Binder mutations against a DUF2283 domain-containing protein

Target, a DUF2283 domain-containing protein: MAIWFRTCYEDEDLWLYFEVDDEGRVTRQVELRREDSKPVTAASLEEVLQLRNNADLAAMGRYEGQYGVLAEGTAEGWQGQPQACEIPAEDFEKRWVEARRVLVDSR

Starting minibinder: MSLEEAKELLKEIERRFEEFERKGPKNASKEDVKEFIEKLEEIRVELEKLFEQNIKYKRPFALIYAIAEMMKVFLSGVEEAQ

Predicted starting complex, target first:
Amino acid sequence: MAIWFRTCYEDEDLWLYFEVDDEGRVTRQVELRREDSKPVTAASLEEVLQLRNNADLAAMGRYEGQYGVLAEGTAEGWQGQPQACEIPAEDFEKRWVEARRVLVDSR
Amino acid sequence: MSLEEAKELLKEIERRFEEFERKGPKNASKEDVKEFIEKLEEIRVELEKLFEQNIKYKRPFALIYAIAEMMKVFLSGVEEAQ
Repeated sequence: MAIWFRTCYEDEDLWLYFEVDDEGRVTRQVELRREDSKPVTAASLEEVLQLRNNADLAAMGRYEGQYGVLAEGTAEGWQGQPQACEIPAEDFEKRWVEARRVLVDSR
Repeated sequence: MSLEEAKELLKEIERRFEEFERKGPKNASKEDVKEFIEKLEEIRVELEKLFEQNIKYKRPFALIYAIAEMMKVFLSGVEEAQ
């Protein structure tokens, strides 16, 4: 079963939201500016893997410019991160949909 | 490894990655690519542990992880060109 959690990067004024699959891999990430909830990143593993499968390094750069850099890998130590707490899937999904909408439009 | 050392290492790794990109898989040494991947994997494992305990390592971890994975794709291209 997937897990959704939030943590905080106070120095950068960010809330970080992560989706983690059954294998412990981060599959989606949203970063919001804490002051006003403005989306900063919204990246998914599925999209990143598709770009790598096509060996399209220039497209990867454009993706990262638009949606940010996904913090891939395992999230096994997430409980030790600042202000870490598990959140409902619906809370993550709401943040994801809004962030993707905003970042697609803003460039 | 300290955060400053991780940031400096990231800059060096980005420079080397750009060199492989410019050269392309047809002109790259298979041995050089494999050596770089091995180094990237060692660094990635260390940064993963650091990131799990300290959010400040997020960016260097994420970028080096991405470069390691892209170099594995690049290596497949080198092997096909032989």

All structures and changes in binding described here were computed, not measured.

The first candidate changed Glu21 to Leu and Ala62 to Tyr in the starting binder, where Glu21 lay against target Leu57 and Ala62 against target Ala71. With these mutations, recognition of the target was predicted to deteriorate sharply. No reliable bound structure emerged, though a tyrosine ring may simply have been too large for the alanine's place. The starting design remained the parent, meaning the best design so far and the basis for the next candidate.

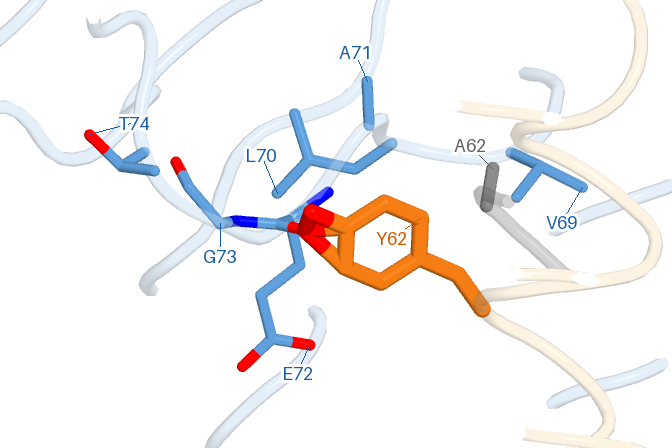
Binder Ala62 to Tyr, with the old side chain gray, the new one orange, and target residues Val69 through Thr74 blue. These views use one predicted model apiece and draw its polar contacts as dashes; the text follows the consensus of the predictions, so the two can differ.

Next came Lys56 to Trp with Ala62 to Met. Binder Lys56 had touched target Tyr9 and formed a salt bridge with target Asp11, while Ala62 had met target Ala71. For this pair, predicted binding was lower. The new contacts were uncertain, but tryptophan cannot replace lysine's charge, and methionine needs much more room than alanine.

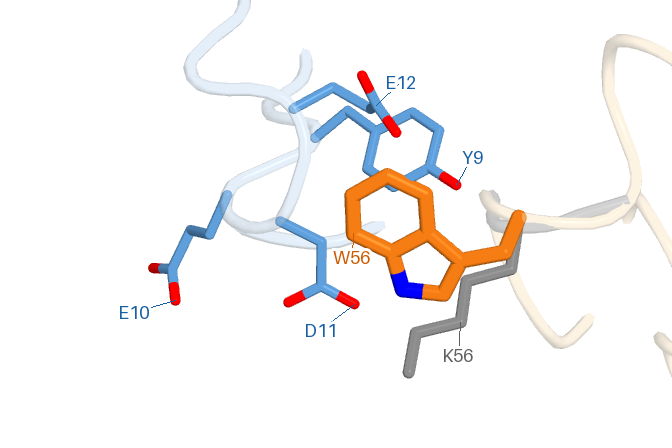
Binder Lys56 to Trp, overlaid on the parent's pose, with target Tyr9 and Asp11.

Another candidate combined Arg59 to Pro and Glu69 to Asp. Binder Arg59 had no consistent partner, and Glu69 rested against target Arg52. After these mutations, the binder showed a large loss in computed affinity and could not be placed with confidence. Proline probably disturbed the binder's third helix, which supplied most of the interface, so the shorter acid could not be judged separately.

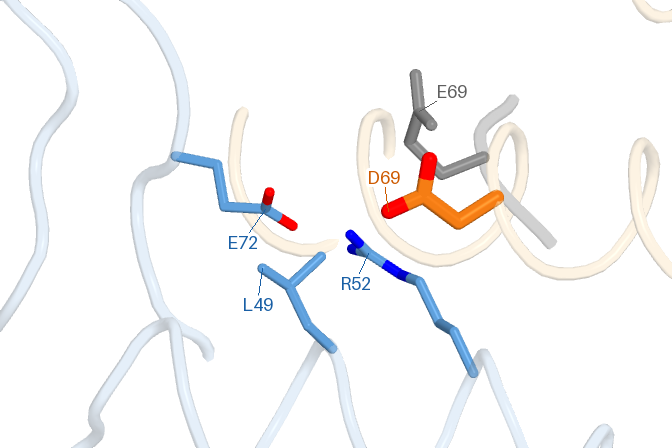
Binder Glu69 to Asp, overlaid on the parent's pose, with target Leu49, Arg52 and Glu72.

Phe61 to Glu was paired with Ala66 to Leu. The binder's phenylalanine had leaned on target Glu72, and its alanine had only grazed target Arg52 and Glu64. This candidate was predicted to bind far more loosely than the parent. Its pose was unresolved, but an acid beside target Glu72 could be repelled, and leucine may have crowded its neighbours.

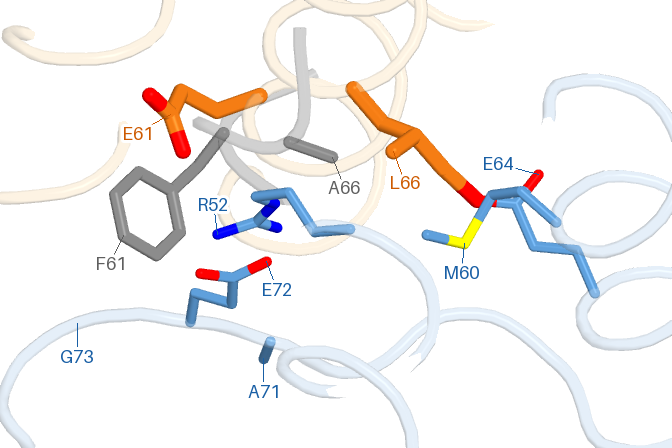
Binder Phe61 to Glu and Ala66 to Leu, with target Arg52, Glu64 and Glu72.

Ala62 to Tyr and Ala66 to Trp replaced two binder alanines a helical turn apart, the first against target Ala71 and the second just reaching target Arg52 and Glu64. Carrying both, the design was expected to be a much weaker binder than the parent. There was no dependable structure to inspect. Two bulky rings on one face could plausibly hold the helix away from the target.

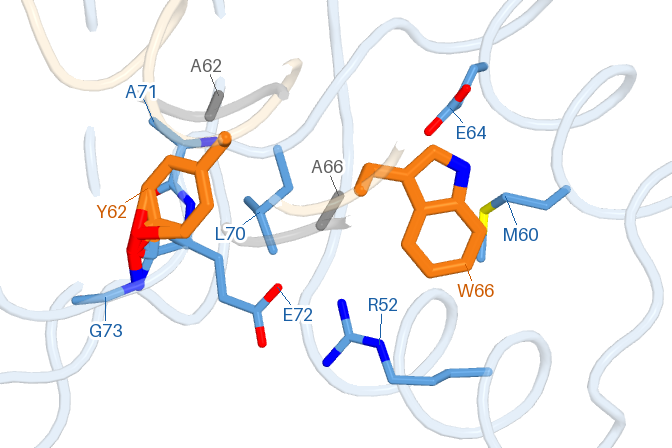
Binder Ala62 to Tyr and Ala66 to Trp, with target Arg52, Met60, Glu64 and Ala71.

Ala62 to Tyr, opposite target Ala71, was then combined with Glu52 to Asn. Binder Glu52 had brushed target Thr74, Glu76, Gly77 and Gln81. With these mutations, modelled recognition deteriorated greatly, and the binding geometry was unclear. Tyr62 had now fared badly alongside three different mutations, making it the likely cause, although it was never tested alone.

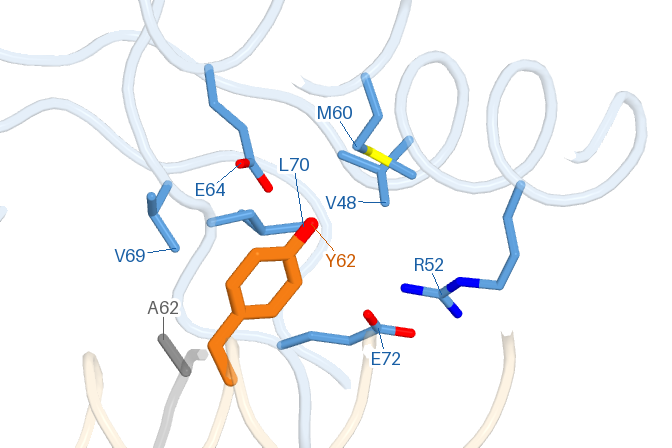
Binder Ala62 to Tyr, with target residues including Val69, Leu70 and Glu72.

The next mutations were Glu69 to Asp and Val73 to Asp. Both binder residues had contacted target Arg52, and the valine also touched target Ala55. For this candidate, computed binding was far lower, with no trustworthy pose. A nearby arginine might seem to invite acids, but aspartate has less reach than glutamate and cannot reproduce valine's nonpolar packing.

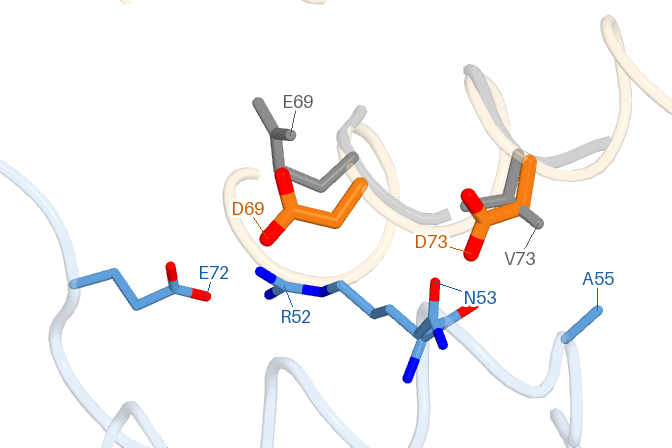
Binder Glu69 to Asp and Val73 to Asp, overlaid on the parent's pose, with target Arg52 and Ala55.

Lys56 to Ile and Phe61 to Arg altered the binder residues facing target Tyr9 and Asp11, and target Glu72, respectively. After the change, predicted affinity fell far below the parent's. The model did not settle on an arrangement, so there was no evidence that the arginine paired with target Glu72. Losing either the lysine's salt bridge or the ring's packing could have been responsible.

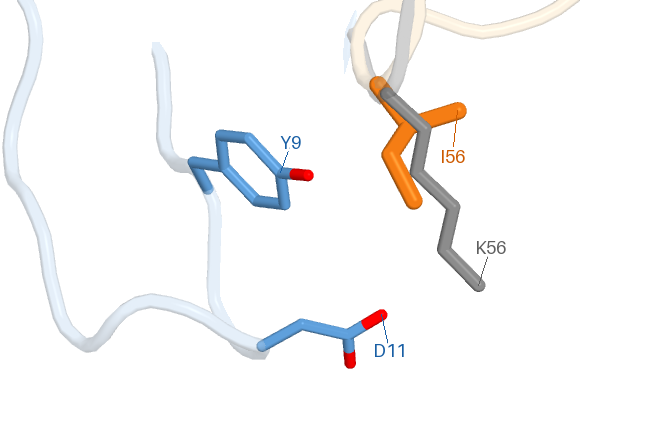
Binder Lys56 to Ile, overlaid on the parent's pose, with target Tyr9 and Asp11.

On the binder's second helix, Phe51 to Trp came with Glu52 to Gln. Phe51 had touched target Ala71 and made a backbone hydrogen bond to target Gln81, while Glu52 had only skimmed the target loop around Thr74. This candidate was predicted to bind far more tightly, and it became the parent.

Binder Trp51 kept the backbone bond and settled against target Val26 and Ala75. Binder Gln52 hydrogen bonded to the side chain and backbone of target Thr74, lay against Glu76 and made a backbone bond to Gln81. Elsewhere, binder Ile55 and Lys58 gained hydrogen bonds to target Gln81 and Gln29, respectively, and binder Glu69 gained a salt bridge to target Arg52, while binder Tyr65 lost contact with target Gly73. The larger ring probably fitted the loop better, and a neutral amide may have suited target Glu76 better than an acid did. Neither mutation could be credited alone.

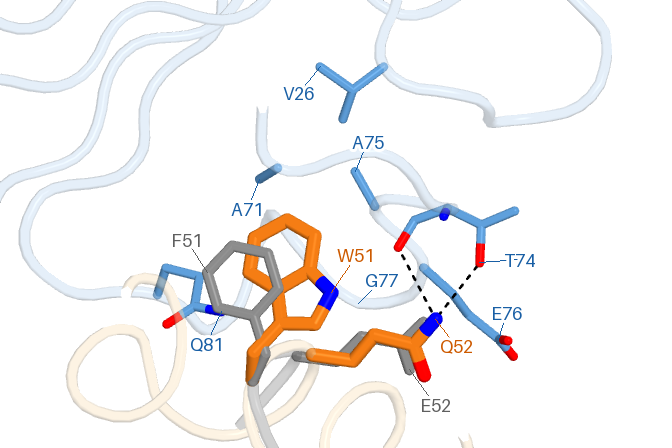
Binder Phe51 to Trp and Glu52 to Gln, with target Val26, Thr74, Ala75, Glu76 and Gln81.

The new parent received Glu48 to Leu and Glu69 to Met. Binder Glu48 had hydrogen bonded to target Thr74, and Glu69 had paired with target Arg52. Carrying these mutations, the design was modelled as a much weaker binder. No convincing complex formed, perhaps because nonpolar side chains could preserve neither polar interaction.

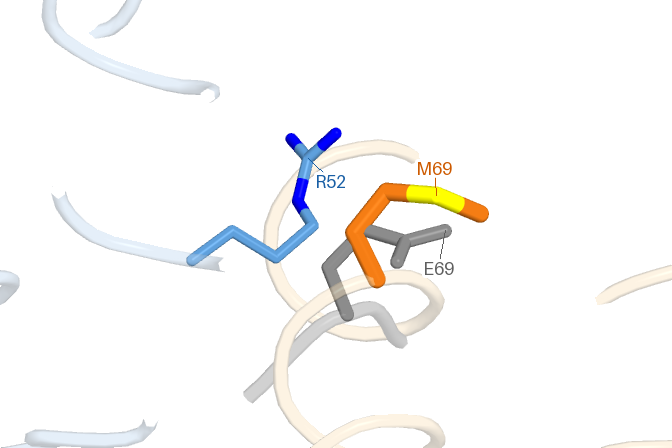
Binder Glu69 to Met, with target Arg52.

Trp51 to Gln and Lys58 to Asn followed. The binder's tryptophan had covered target Val26 and Ala75, while its lysine touched target Leu16 and Ala71, hydrogen bonded to Gln29 and formed a salt bridge with Glu31. With both replaced, recognition was predicted to deteriorate severely. The new contacts could not be assigned, but the smaller amides probably gave up packing and reach, along with the lysine's charge.

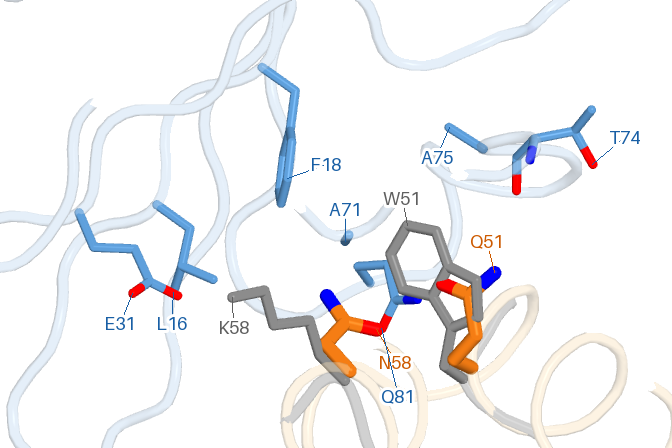
Binder Trp51 to Gln and Lys58 to Asn, overlaid on the parent's pose, with target Leu16, Glu31, Ala75 and Gln81.

Trp51 to His, again opposite target Val26 and Ala75, was tried with Val73 to Tyr. In this parent, binder Val73 sat among target Ala55, Leu57 and Met60. For this pair, expected binding was much lower. His51 made only faint contact with target Gln81, and binder Glu48 and Gln52 lost some of their hydrogen bonds to the target loop. Tyr73 instead met target Arg52 and Asn53, hydrogen bonding to the latter, and binder Phe17 picked up target Leu57. Those additions apparently could not offset the loosened loop and the loss of valine's packing.

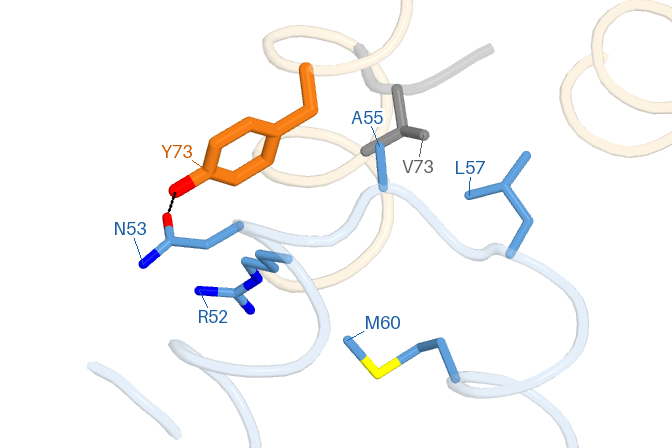
Binder Val73 to Tyr, with target Arg52, Asn53, Ala55, Leu57 and Met60.

Phe61 to Lys and Val73 to Ala changed the binder ring resting on target Ala71 and Glu72 and the valine beside target Ala55, Leu57 and Met60. After these mutations, the binder showed a large predicted loss in affinity and had no well-defined placement. Reduced nonpolar contact was a plausible cause. As with arginine earlier, a positive charge near target Glu72 did not rescue the pair.

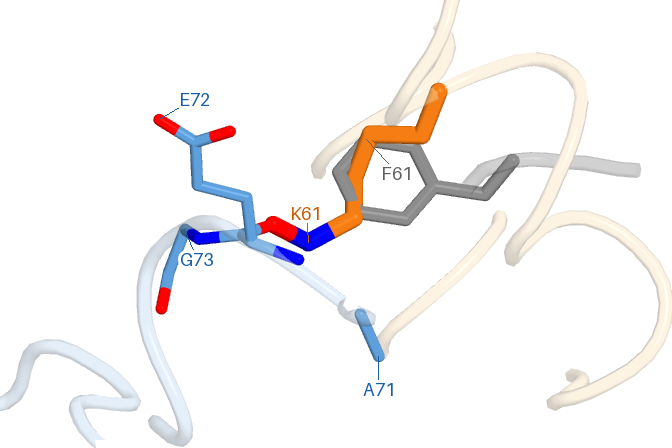
Binder Phe61 to Lys, with target Ala71, Glu72 and Gly73.

Next were Ala66 to Ser and Met70 to Lys. Binder Ala66 had hardly reached target Glu64 and Val69, while Met70 lay across target Leu57, Met60 and Glu64. This candidate was predicted to bind more tightly and became the parent. Ser66 hydrogen bonded to target Glu64, and Lys70 formed a salt bridge with the same acid while still touching Leu57 and Met60. Lysine's long hydrocarbon stem probably stood in for methionine, and serine added a hydroxyl with little bulk, though their contributions were not separated.

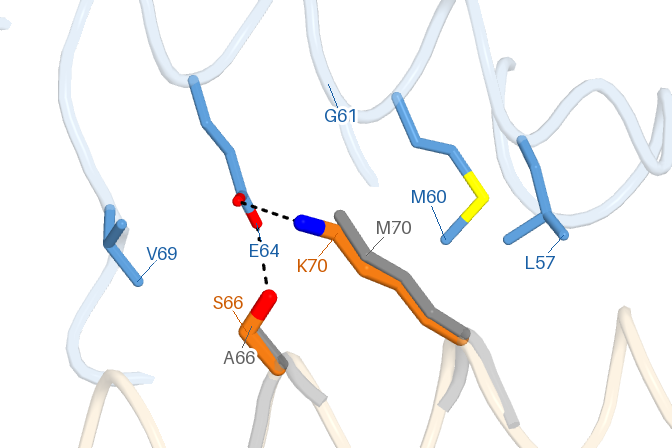
Binder Ala66 to Ser and Met70 to Lys, with target Leu57, Met60, Glu64 and Val69.

Ala62 to Val and Lys70 to Glu then changed the binder's contact with target Ala71 and its lysine beside target Leu57, Met60 and Glu64. Carrying both, the design was computed to be far weaker than the parent, without a credible pose. The reversed charge probably repelled target Glu64, and even valine may have been too large at binder position 62.

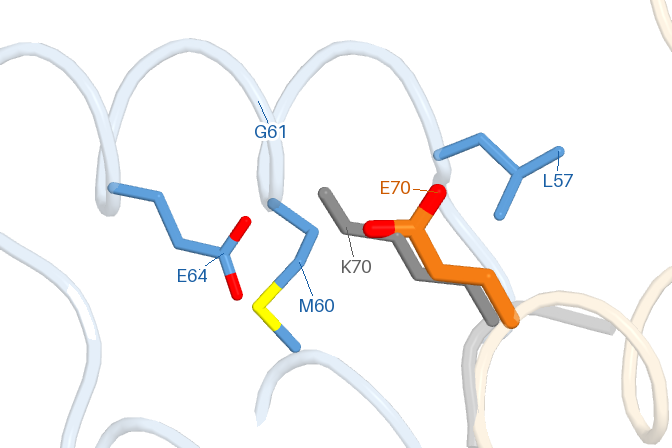
Binder Lys70 to Glu, with target Leu57, Met60, Gly61 and Glu64.

Lys56 to Arg was combined with Lys58 to Tyr. Binder Lys56 had engaged target Tyr9 and Asp11, and Lys58 had engaged target Leu16, Gln29, Glu31 and Ala71. With these mutations, recognition was predicted to improve, and both were kept.

Arg56 retained the salt bridge to target Asp11 but left Tyr9. Tyr58 packed among target Tyr9, Leu16, Phe18 and Ala71, and both touched and hydrogen bonded to Gln29 and Glu31. Binder Arg59 now reached target Tyr9 and formed a salt bridge with Glu12, while binder Ile55 added packing against target Gln81. A ring tipped with a hydroxyl seemed to suit this partly nonpolar, partly polar stretch of the target's strands despite the loss of lysine's salt bridge, although Arg56 may have shared the credit.

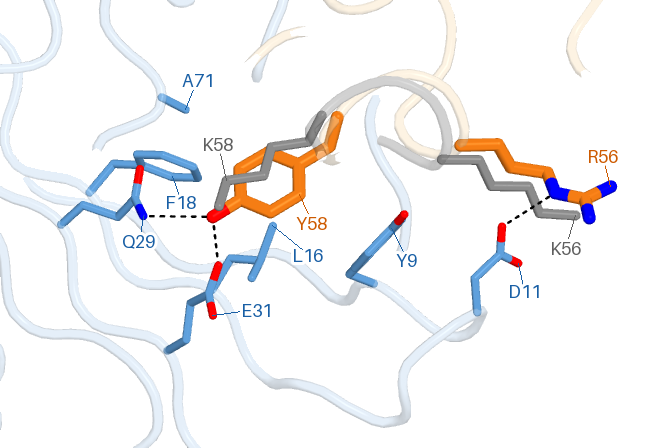
Binder Lys56 to Arg and Lys58 to Tyr, with target Tyr9, Asp11, Leu16, Phe18, Gln29 and Glu31.

That candidate was the best overall, with predicted binding far better than the start's. It carried Phe51 to Trp, Glu52 to Gln, Lys56 to Arg, Lys58 to Tyr, Ala66 to Ser and Met70 to Lys.

Final sequence: MSLEEAKELLKEIERRFEEFERKGPKNASKEDVKEFIEKLEEIRVELEKLWQQNIRYYRPFALIYSIAEKMKVFLSGVEEAQ

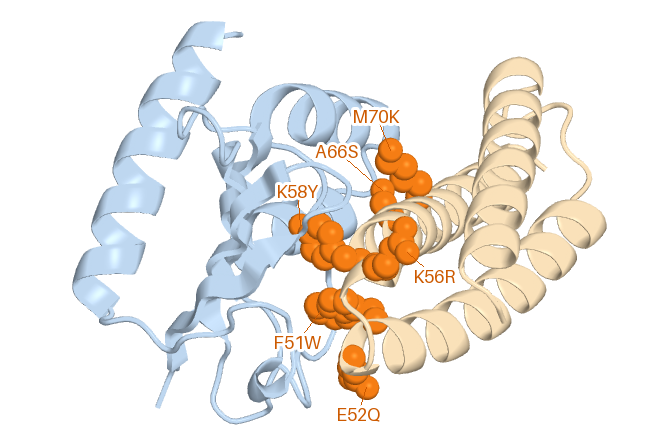
The final complex, with the target pale blue, the binder pale orange and the side chains that differ from the start as orange spheres.

The predictions favored an interface built on the binder's second and third helices. On the second, they favored a large aromatic at 51 and hydrogen bonding side chains at 48 and 52, facing the target loop from Thr74 to Gln81. On the third, they favored tyrosine at 58 against the target's strands, positive charges at 56 and 59 for target Asp11, Glu12 and Glu31, a small hydroxyl at 66 and lysine at 70 for target Glu64, and glutamate at 69 for target Arg52. Binder Ile55, Phe61, Ala62, Leu63, Tyr65, Val73 and Phe74 supplied further packing.

The predictions disfavored anything tried that was larger than alanine at binder position 62, bulk at 66, proline at 59, smaller polar residues at 51 and 58, charge at 61, acids at 70 and 73, and nonpolar replacements at 48, 56 and 69. Because every candidate carried two mutations, each of these preferences was an inference from pairs, with the most repeated support for keeping position 62 small.